# Side-chain choices for a minibinder against GTP diphosphokinase

The target is GTP diphosphokinase from Bacilli: MNQWDQFLTPYKQAVDELKVKLKGMRKQYEVGEQASPIEFVTGRVKPIASIIDKANKRQIPFDRLREEMYDIAGLRMMCQFVEDIDVVVNILRQRKDFKVIEERDYIRNTKESGYRSYHVIIEYPIEHYKAKNLYWLRFRFVH

The starting minibinder is: MPPRMSWADWQKYSAAALRMLKKMKRDGSGDPDAYLDELDLTPEERPMILELFRIMAREDDED

Here is the predicted structure of the unmutated complex.
């Protein structure tokens, strides 16, 4: 396992855990015969080349990537309506297993390109054998 | 045991490796050794840049 694989493993773990948590939330709506606010969830870890490119452009030292790059890992959630995005974002704000640290509303402040999304950055804890480390992940909501 | 580069080594050589990757993608393929031959590398630099390039080339390009 090379140094990048070791570095990215907690990010891959966080994505997998969050996908399970969000899919579980969707399932609870389906059991309750309610329309789910989430159509589907995907998640990814940024390719190593993209991490390096961004770090060089932002002058982030590689030994500070965890502390300074917020989008190494991310999830994408498809919602049918903007109101469904608001429901999910409110749930994220109230969760106790991670902390929302930043939100940006690109739906109501639409970029000229027509790109419409809502961004949430969270701080997610991963328990290690001897320590708990905090990892940043970006949620992107589209409709 | 394969040698491990420090984060400082990766940061030092990453710009060259990234330029190689982008050039090979523009060209549609190529031999990494041919691109390295075009660079005026020291014997110490070549294996470090090649290893970094190999790792980057195996990952999916996204963003």
């Amino acid at each position: 396992m090379n140094q990048w694989d070791q570095f990215l493993t907690p990010y891959k773990q966080a994505v997998d855990e969050l996908k399970v948590k969000l899919k579980g939330m969707r399932k609870q709506y389906e059991v309750g015969e309610q329309a789910s606010p989430i159509e589907f969830v995907t998640g990814r870890v940024k390719p190593i080349a993209s991490i390096i490119d961004k770090a060089n452009k932002r002058q982030i030292p590689f030994d500070r990537l965890r502390e300074e790059m917020y989008d190494i890992a991310g999830l994408r959630m498809m919602c049918q309506f903007v109101e469904d995005i608001d429901v999910v974002v409110n749930i994220l704000r109230q969760r106790k297993d991670f902390k929302v640290i930043e939100e940006r509303d690109y739906i109501r402040n639409t970029k000229e390109s027509g790109y419409r999304s809502y961004h949430v950055i969270i701080e997610y804890p991963i328990e290690h054998y001897k320590a708990k480390n905090l990892y940043w992940l970006r949620f992107r909501f589209v409709h | 045991m394969p040698p491990r580069m420090s984060w400082a080594d990766w940061q030092k050589y990453s710009a060259a490796a990234l330029r190689m990757l982008k050039k090979m993608k523009r060209d549609g393929s190529g031999d990494p050794d041919a691109y390295l031959d075009e660079l005026d590398l020291t014997p110490e630099e070549r294996p470090m840049i090649l290893e970094l390039f190999r790792i980057m080339a195996r990952e999916d390009d996204e963003d």

All structures and binding outcomes here are computed predictions, not measurements.

## The face of helix 1 and its neighbours

Problem: Leu18, in binder helix 1, rests against target Asp53. What does Leu18Arg do to affinity?

Solution: It lowers predicted affinity, so the starting design remains the running best. The candidate cannot be placed reliably on the target. Arginine can pair with aspartate, but this position may need leucine's nonpolar surface more.

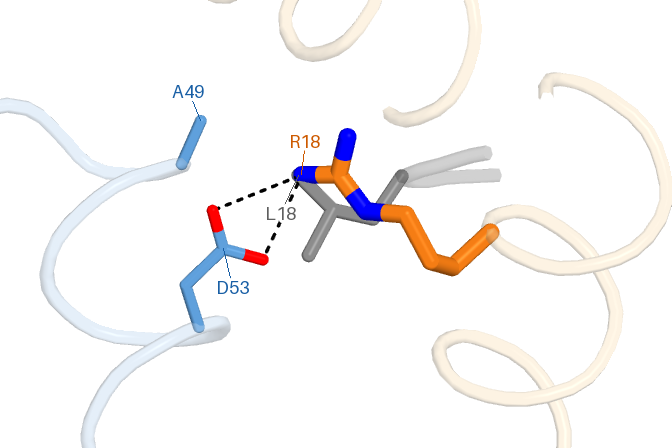
Leu18Arg near target Ala49 and Asp53, with the old side chain gray, the new one orange and target residues blue. Each close-up shows one of several predicted models, with close polar atoms joined by dashes; the description keeps to bonds found in a majority of the models.

Problem: Binder Ser14, in helix 1, touches target Ile52 and Phe62, while binder Leu52, in helix 3, makes no consistent contact. Is Ser14Phe with Leu52Phe a gain, a loss or neutral?

Solution: A predicted loss, with no dependable binding geometry. A ring may crowd the space that serine occupies, although either mutation could be responsible.

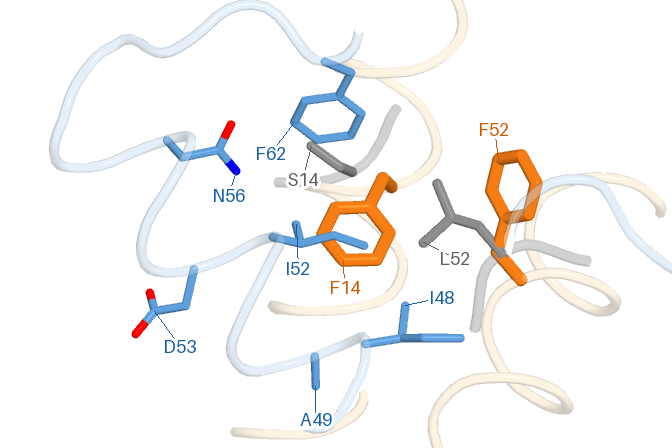
Ser14Phe and Leu52Phe overlaid on the earlier pose, with target residues including Ile52 and Phe62.

Problem: Binder Ser6, in the opening loop, grazes target Gln3. Does Ser6Leu make a stronger binder when combined with Ser14Asn, at the contact with target Ile52 and Phe62?

Solution: No, it is predicted to be weaker, and its placement is uncertain. Both candidates that enlarge binder Ser14 lose, which suggests limited room, though neither isolates that position.

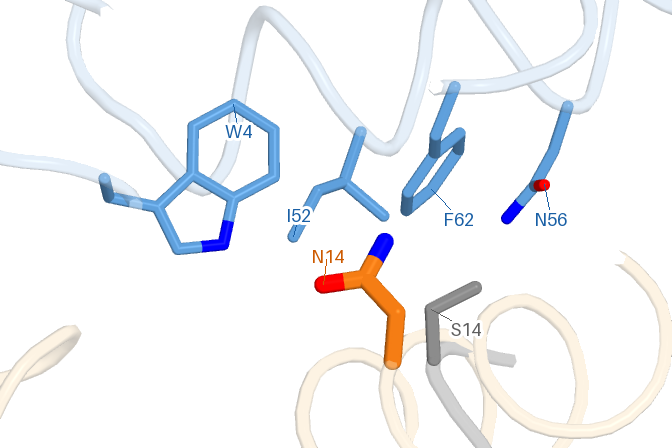
Ser14Asn overlaid on the earlier pose, with target Trp4, Ile52, Asn56 and Phe62.

## Around the target's N-terminus

Problem: Ile55, in binder helix 3, only just reaches target Asn2 and Ile48. Does Ile55Met make the binder stick better?

Solution: Yes, it improves predicted binding. Met55 settles against both target residues, probably because its longer, flexible side chain spans a gap that branched isoleucine leaves open. Ile55Met is carried forward.

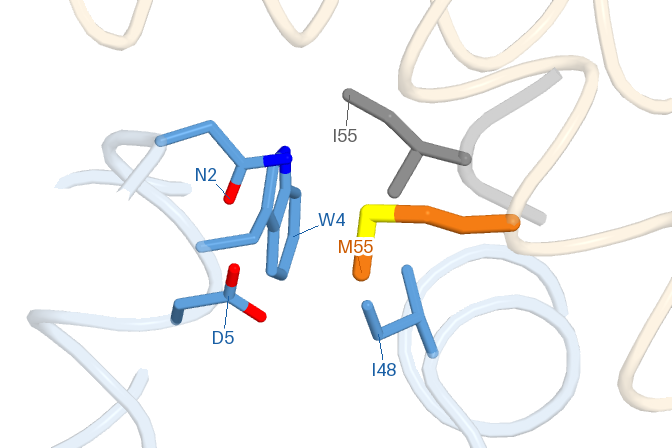
Ile55Met with target Asn2, Trp4, Asp5 and Ile48.

Problem: In the running best, binder loop residue Arg4 brushes target Gln3. What is the likely effect of Arg4Glu?

Solution: A loss in predicted binding. Glu4 touches Gln3 just as lightly, and binder Leu52 even gains contact with target Ile52, so the contacts do not explain the result. The charge reversal may be unfavorable at longer range.

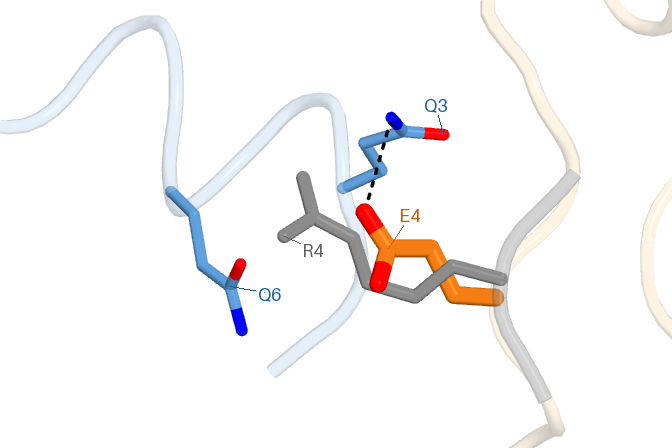
Arg4Glu with target Gln3 and Gln6.

## The target loop around Phe62

Problem: Gln11, in binder helix 1, hydrogen-bonds to the backbone of target Ile60 and Phe62 and lies against Pro61 and Phe62. What does Gln11Arg do to affinity?

Solution: It lowers computed affinity, and no reliable arrangement emerges. Arginine also donates hydrogen bonds, but its longer, charged side chain may not meet this backbone as glutamine's amide does.

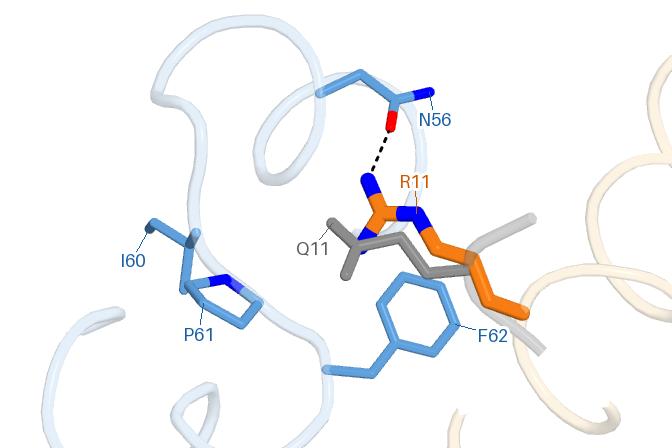
Gln11Arg with target Asn56, Ile60, Pro61 and Phe62.

Problem: Gln11Lys replaces the same backbone-binding glutamine, while Arg4Asn changes the binder residue that skims target Gln3. Would you label the pair gain, loss or neutral?

Solution: A large predicted loss, without a trustworthy pose. Lysine probably cannot reproduce the amide's hydrogen-bond geometry, though Arg4Asn may share the blame.

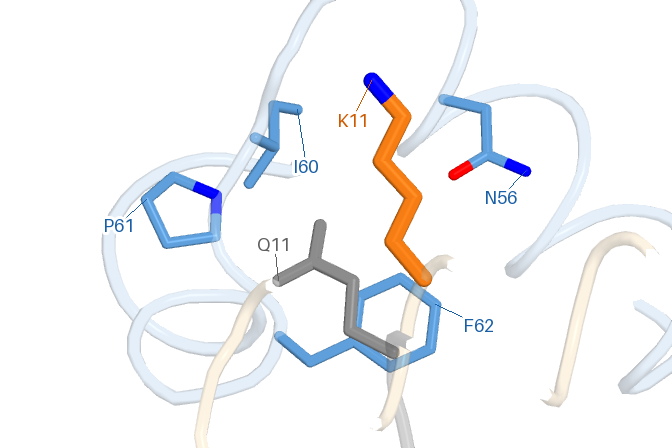
Gln11Lys with target Asn56, Ile60, Pro61 and Phe62.

Problem: Gln11Asp puts an acid where the binder's glutamine meets target Ile60, Pro61 and Phe62. Is this candidate stronger than the running best?

Solution: No, it is predicted to be far weaker, and its position on the target is unresolved. Aspartate is shorter and, when charged, has no side-chain hydrogen to donate to a backbone carbonyl. With both charges faring poorly, the site appears to favor a neutral amide of glutamine's reach.

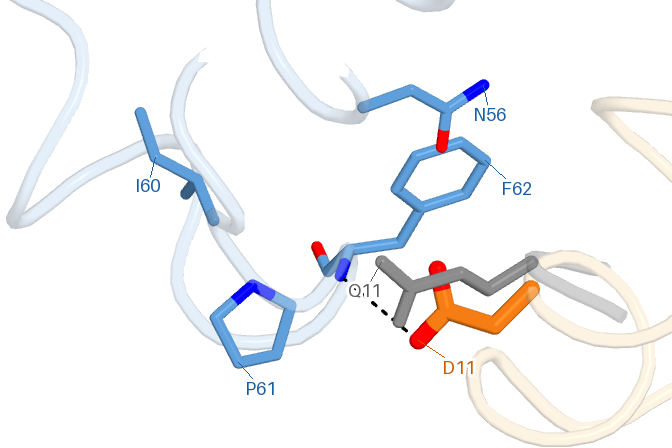
Gln11Asp with target Asn56, Ile60, Pro61 and Phe62.

Problem: In binder helix 1, Trp10 contacts target Gln3, Trp4 and Phe62 and hydrogen-bonds to Gln3. Binder Ala15 hardly reaches target Ile52 and Asn56. Do Trp10Leu and Ala15Ile together help the binder stick?

Solution: Yes, modelled binding improves, and both mutations join the running best. Leu10 keeps the same neighbours without the hydrogen bond, while Ile15 rests on target Asn56. Binder Gln11 loses its bond to target Ile60 and its contact with Pro61. A better nonpolar fit may outweigh these losses, but neither mutation can be credited alone.

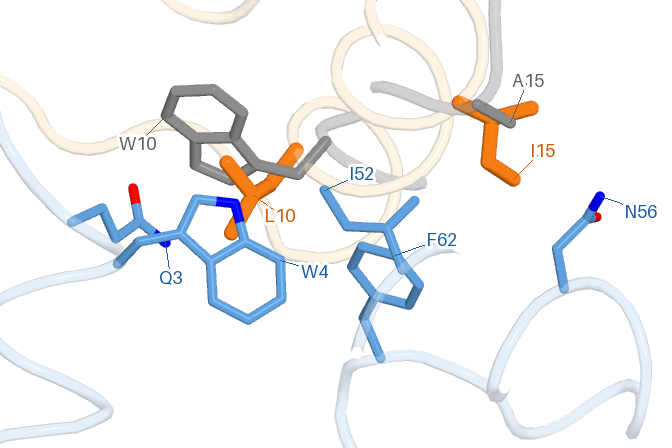
Trp10Leu and Ala15Ile with target Gln3, Trp4, Ile52, Asn56 and Phe62.

## Contacts along both binding helices

Problem: Binder Gln11 now touches target Phe62 and bonds to its backbone. Glu59, in binder helix 3, lies against target Pro47 and Ile48 and bonds to the Ile48 backbone. What is the likely effect of Gln11Lys with Glu59Asn?

Solution: A large loss in predicted binding. Lys11 still touches Phe62 but lacks the hydrogen bond. Asn59 keeps its backbone bond and the Pro47 contact, but no longer packs against Ile48. Elsewhere, binder Met56 gains target Ile48 and binder Ser14 loses target Phe62. The missing bond at position 11 is a plausible cause, given earlier candidates, but shortening and neutralizing Glu59 may also matter.

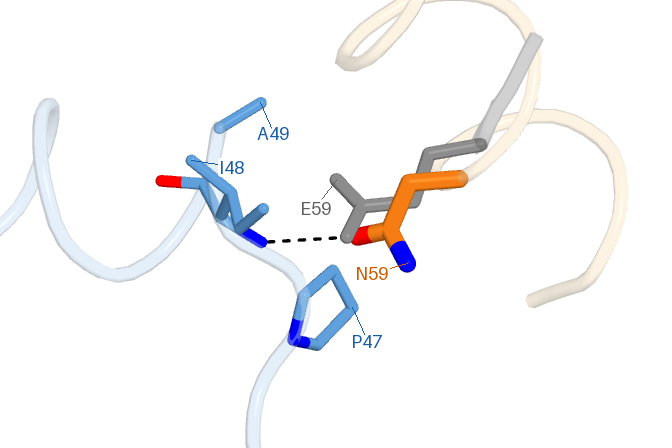
Glu59Asn with target Pro47, Ile48 and Ala49.

Problem: Binder Arg4 now rests on target Gln3, and binder Leu18 on target Ala49, Ile52 and Asp53. What does Arg4Asn with Leu18Met do to affinity?

Solution: It sharply lowers predicted affinity. Asn4 keeps Gln3 and adds a hydrogen bond to target Gln6, while Met18 retains Ile52 and Asp53 but loses Ala49. Branched leucine may fit this patch better, although every candidate lacking Arg4 has also lost ground.

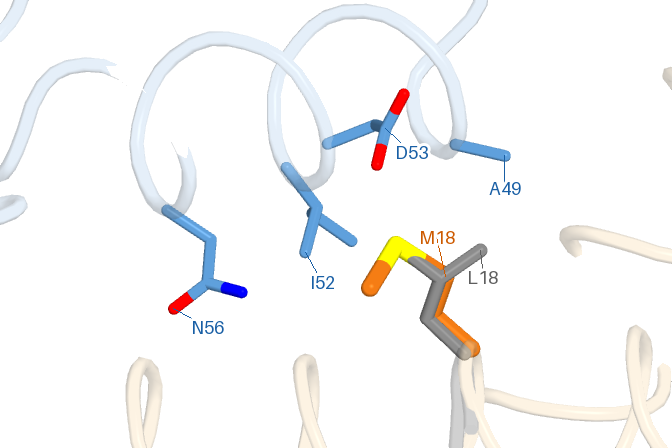
Leu18Met with target Ala49, Ile52, Asp53 and Asn56.

Problem: Trp7, in binder helix 1, lies across target Phe7, Phe62 and Asp63. Is Trp7Ala a gain, a loss or neutral?

Solution: A large computed loss, leaving no convincing bound arrangement. A methyl group presumably cannot cover the aromatic surface that tryptophan's broad ring buries.

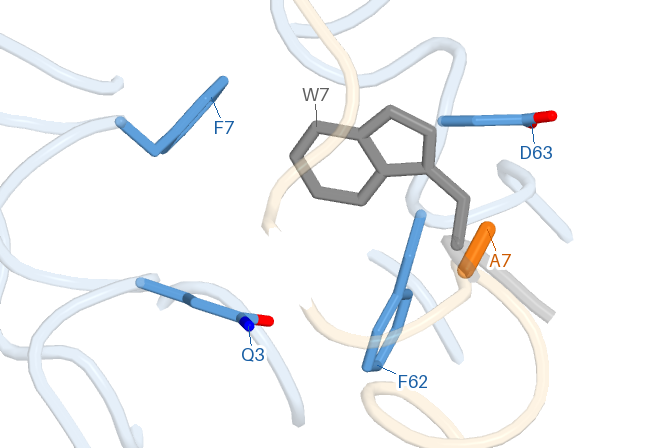
Trp7Ala with target Gln3, Phe7, Phe62 and Asp63.

Problem: Binder Leu10 sits against target Gln3, Trp4 and Phe62, and binder Gln11 holds the Phe62 backbone. Is the candidate with Leu10Ile and Gln11Ser stronger than the running best?

Solution: No, it is modelled as much weaker, with no clear docking position. Serine may be too short to reach the backbone, and isoleucine's branch near the main chain may suit the helix less well. Their effects cannot be separated here.

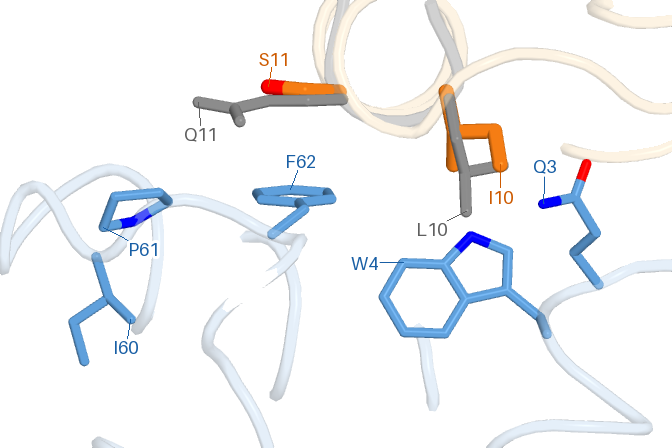
Leu10Ile and Gln11Ser with target Gln3, Trp4, Ile60, Pro61 and Phe62.

## Helix 3 and the binder's tail

Problem: Glu51, in binder helix 3, has no persistent contact with the target. Does Glu51Leu make the binder stick better?

Solution: No, predicted binding stays roughly where it was, and Glu51 is retained. Leu51 finds no steady partner either, so its nonpolar surface probably adds nothing to the interface.

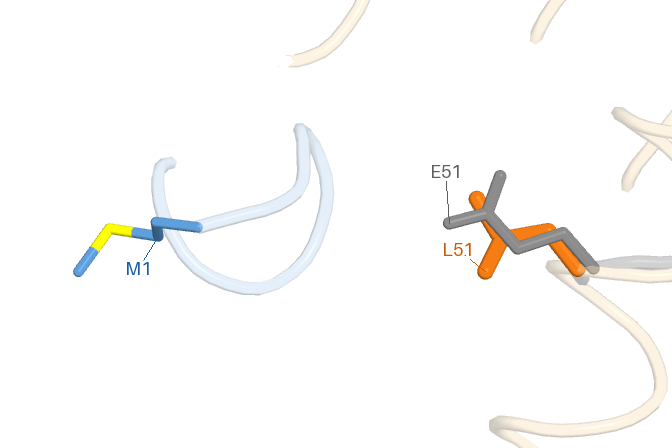
Glu51Leu with target Met1.

Problem: Asp63, at the tip of the binder's tail, lightly touches target Pro47. What is the likely effect of Asp63Gln?

Solution: A gain in predicted binding, and the mutation is kept. Gln63 still only grazes Pro47, so the contacts offer no explanation. Removing a charge from a very acidic tail might help.

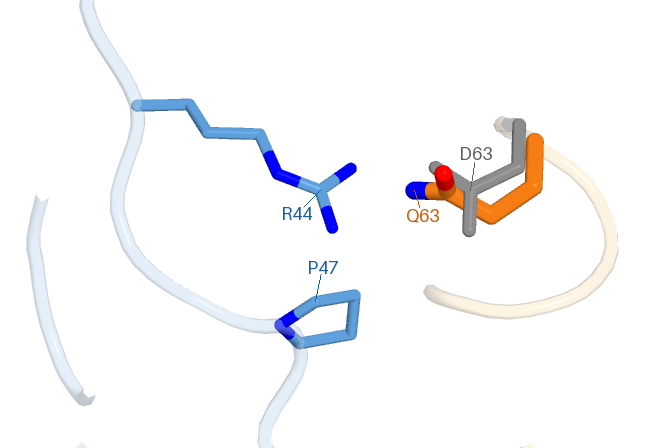
Asp63Gln with target Arg44 and Pro47.

Problem: Ala16, in binder helix 1, has no stable target contact, while Met56, in binder helix 3, meets target Ala49 and Ile52. What does Ala16Ile with Met56Leu do to affinity?

Solution: It raises predicted affinity, and both mutations are carried forward. Ile16 remains without a steady partner, while Leu56 adds target Ile48 to methionine's contacts. Binder Gln63 settles onto target Pro47, and binder Lys22 is no longer close to the like charge of target Lys57. Binder Ile15 and Leu18 lose target Asn56 and Asp53, respectively. Broader packing by leucine is a reasonable explanation, but an indirect contribution from Ile16 remains possible.

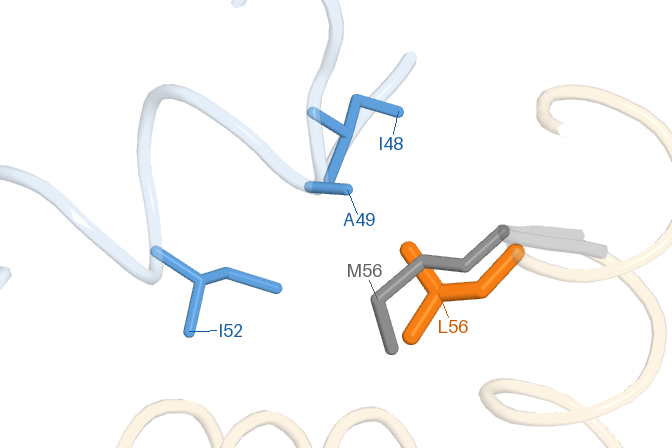
Met56Leu with target Ile48, Ala49 and Ile52.

Problem: Binder Leu56 now covers target Ile48, Ala49 and Ile52. Would you label Leu56Ala gain, loss or neutral?

Solution: A large predicted loss. Ala56 merely brushes Ala49, and although binder Ile15 and Leu18 regain target Asn56 and Asp53, this does not compensate. The hydrophobic patch apparently needs a side chain big enough to cover it.

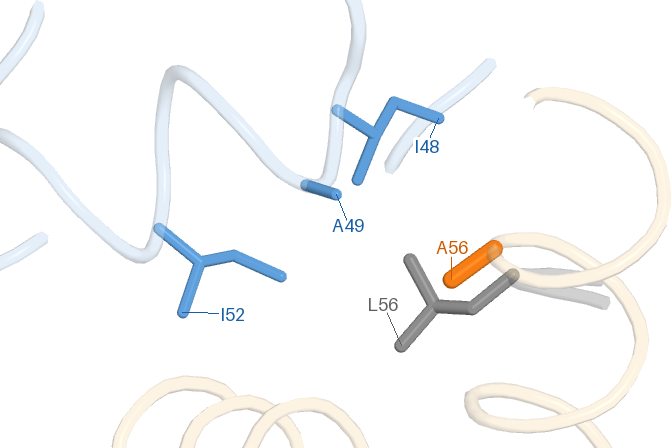
Leu56Ala with target Ile48, Ala49 and Ile52.

## The whole interface

The overall best design carries Trp10Leu, Ala15Ile, Ala16Ile, Ile55Met, Met56Leu and Asp63Gln. It is predicted to bind far better than the start, with a confidently modelled interface.

Its sequence is: MPPRMSWADLQKYSIIALRMLKKMKRDGSGDPDAYLDELDLTPEERPMILELFRMLAREDDEQ

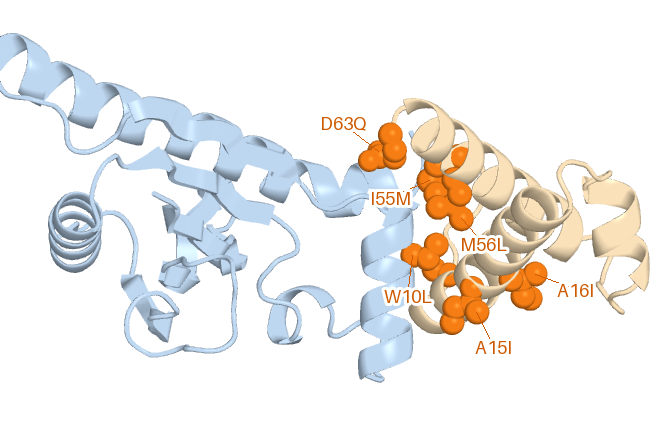
The final complex, with the target pale blue, the binder pale orange and side chains that differ from the start as orange spheres.

The predictions favor nonpolar cover over two adjoining target patches. Around target Trp4, Phe7 and Phe62, the binder does best with a large aromatic at position 7, while leucine suffices at 10. Around target Ile48, Ala49 and Ile52, it uses leucines at 18 and 56, with a long, flexible methionine at 55 bridging target Ile48 and Trp4.

The favored polar residues have specific partners. Binder Gln11 bonds to the backbone of target Phe62, and binder Glu59 to that of target Ile48 and Ala49. The binder's small Ser14 bonds to target Trp4, its Arg4 bonds to target Gln6, and its Lys22, never varied, forms a salt bridge with target Asp53. At binder position 63, neutral glutamine is preferred to aspartate.

The predictions argue most directly against shrinking binder positions 7 or 56 to alanine, charging position 11, or placing arginine at 18 or glutamate at 4. Paired mutations also suggest avoiding extra bulk at position 14.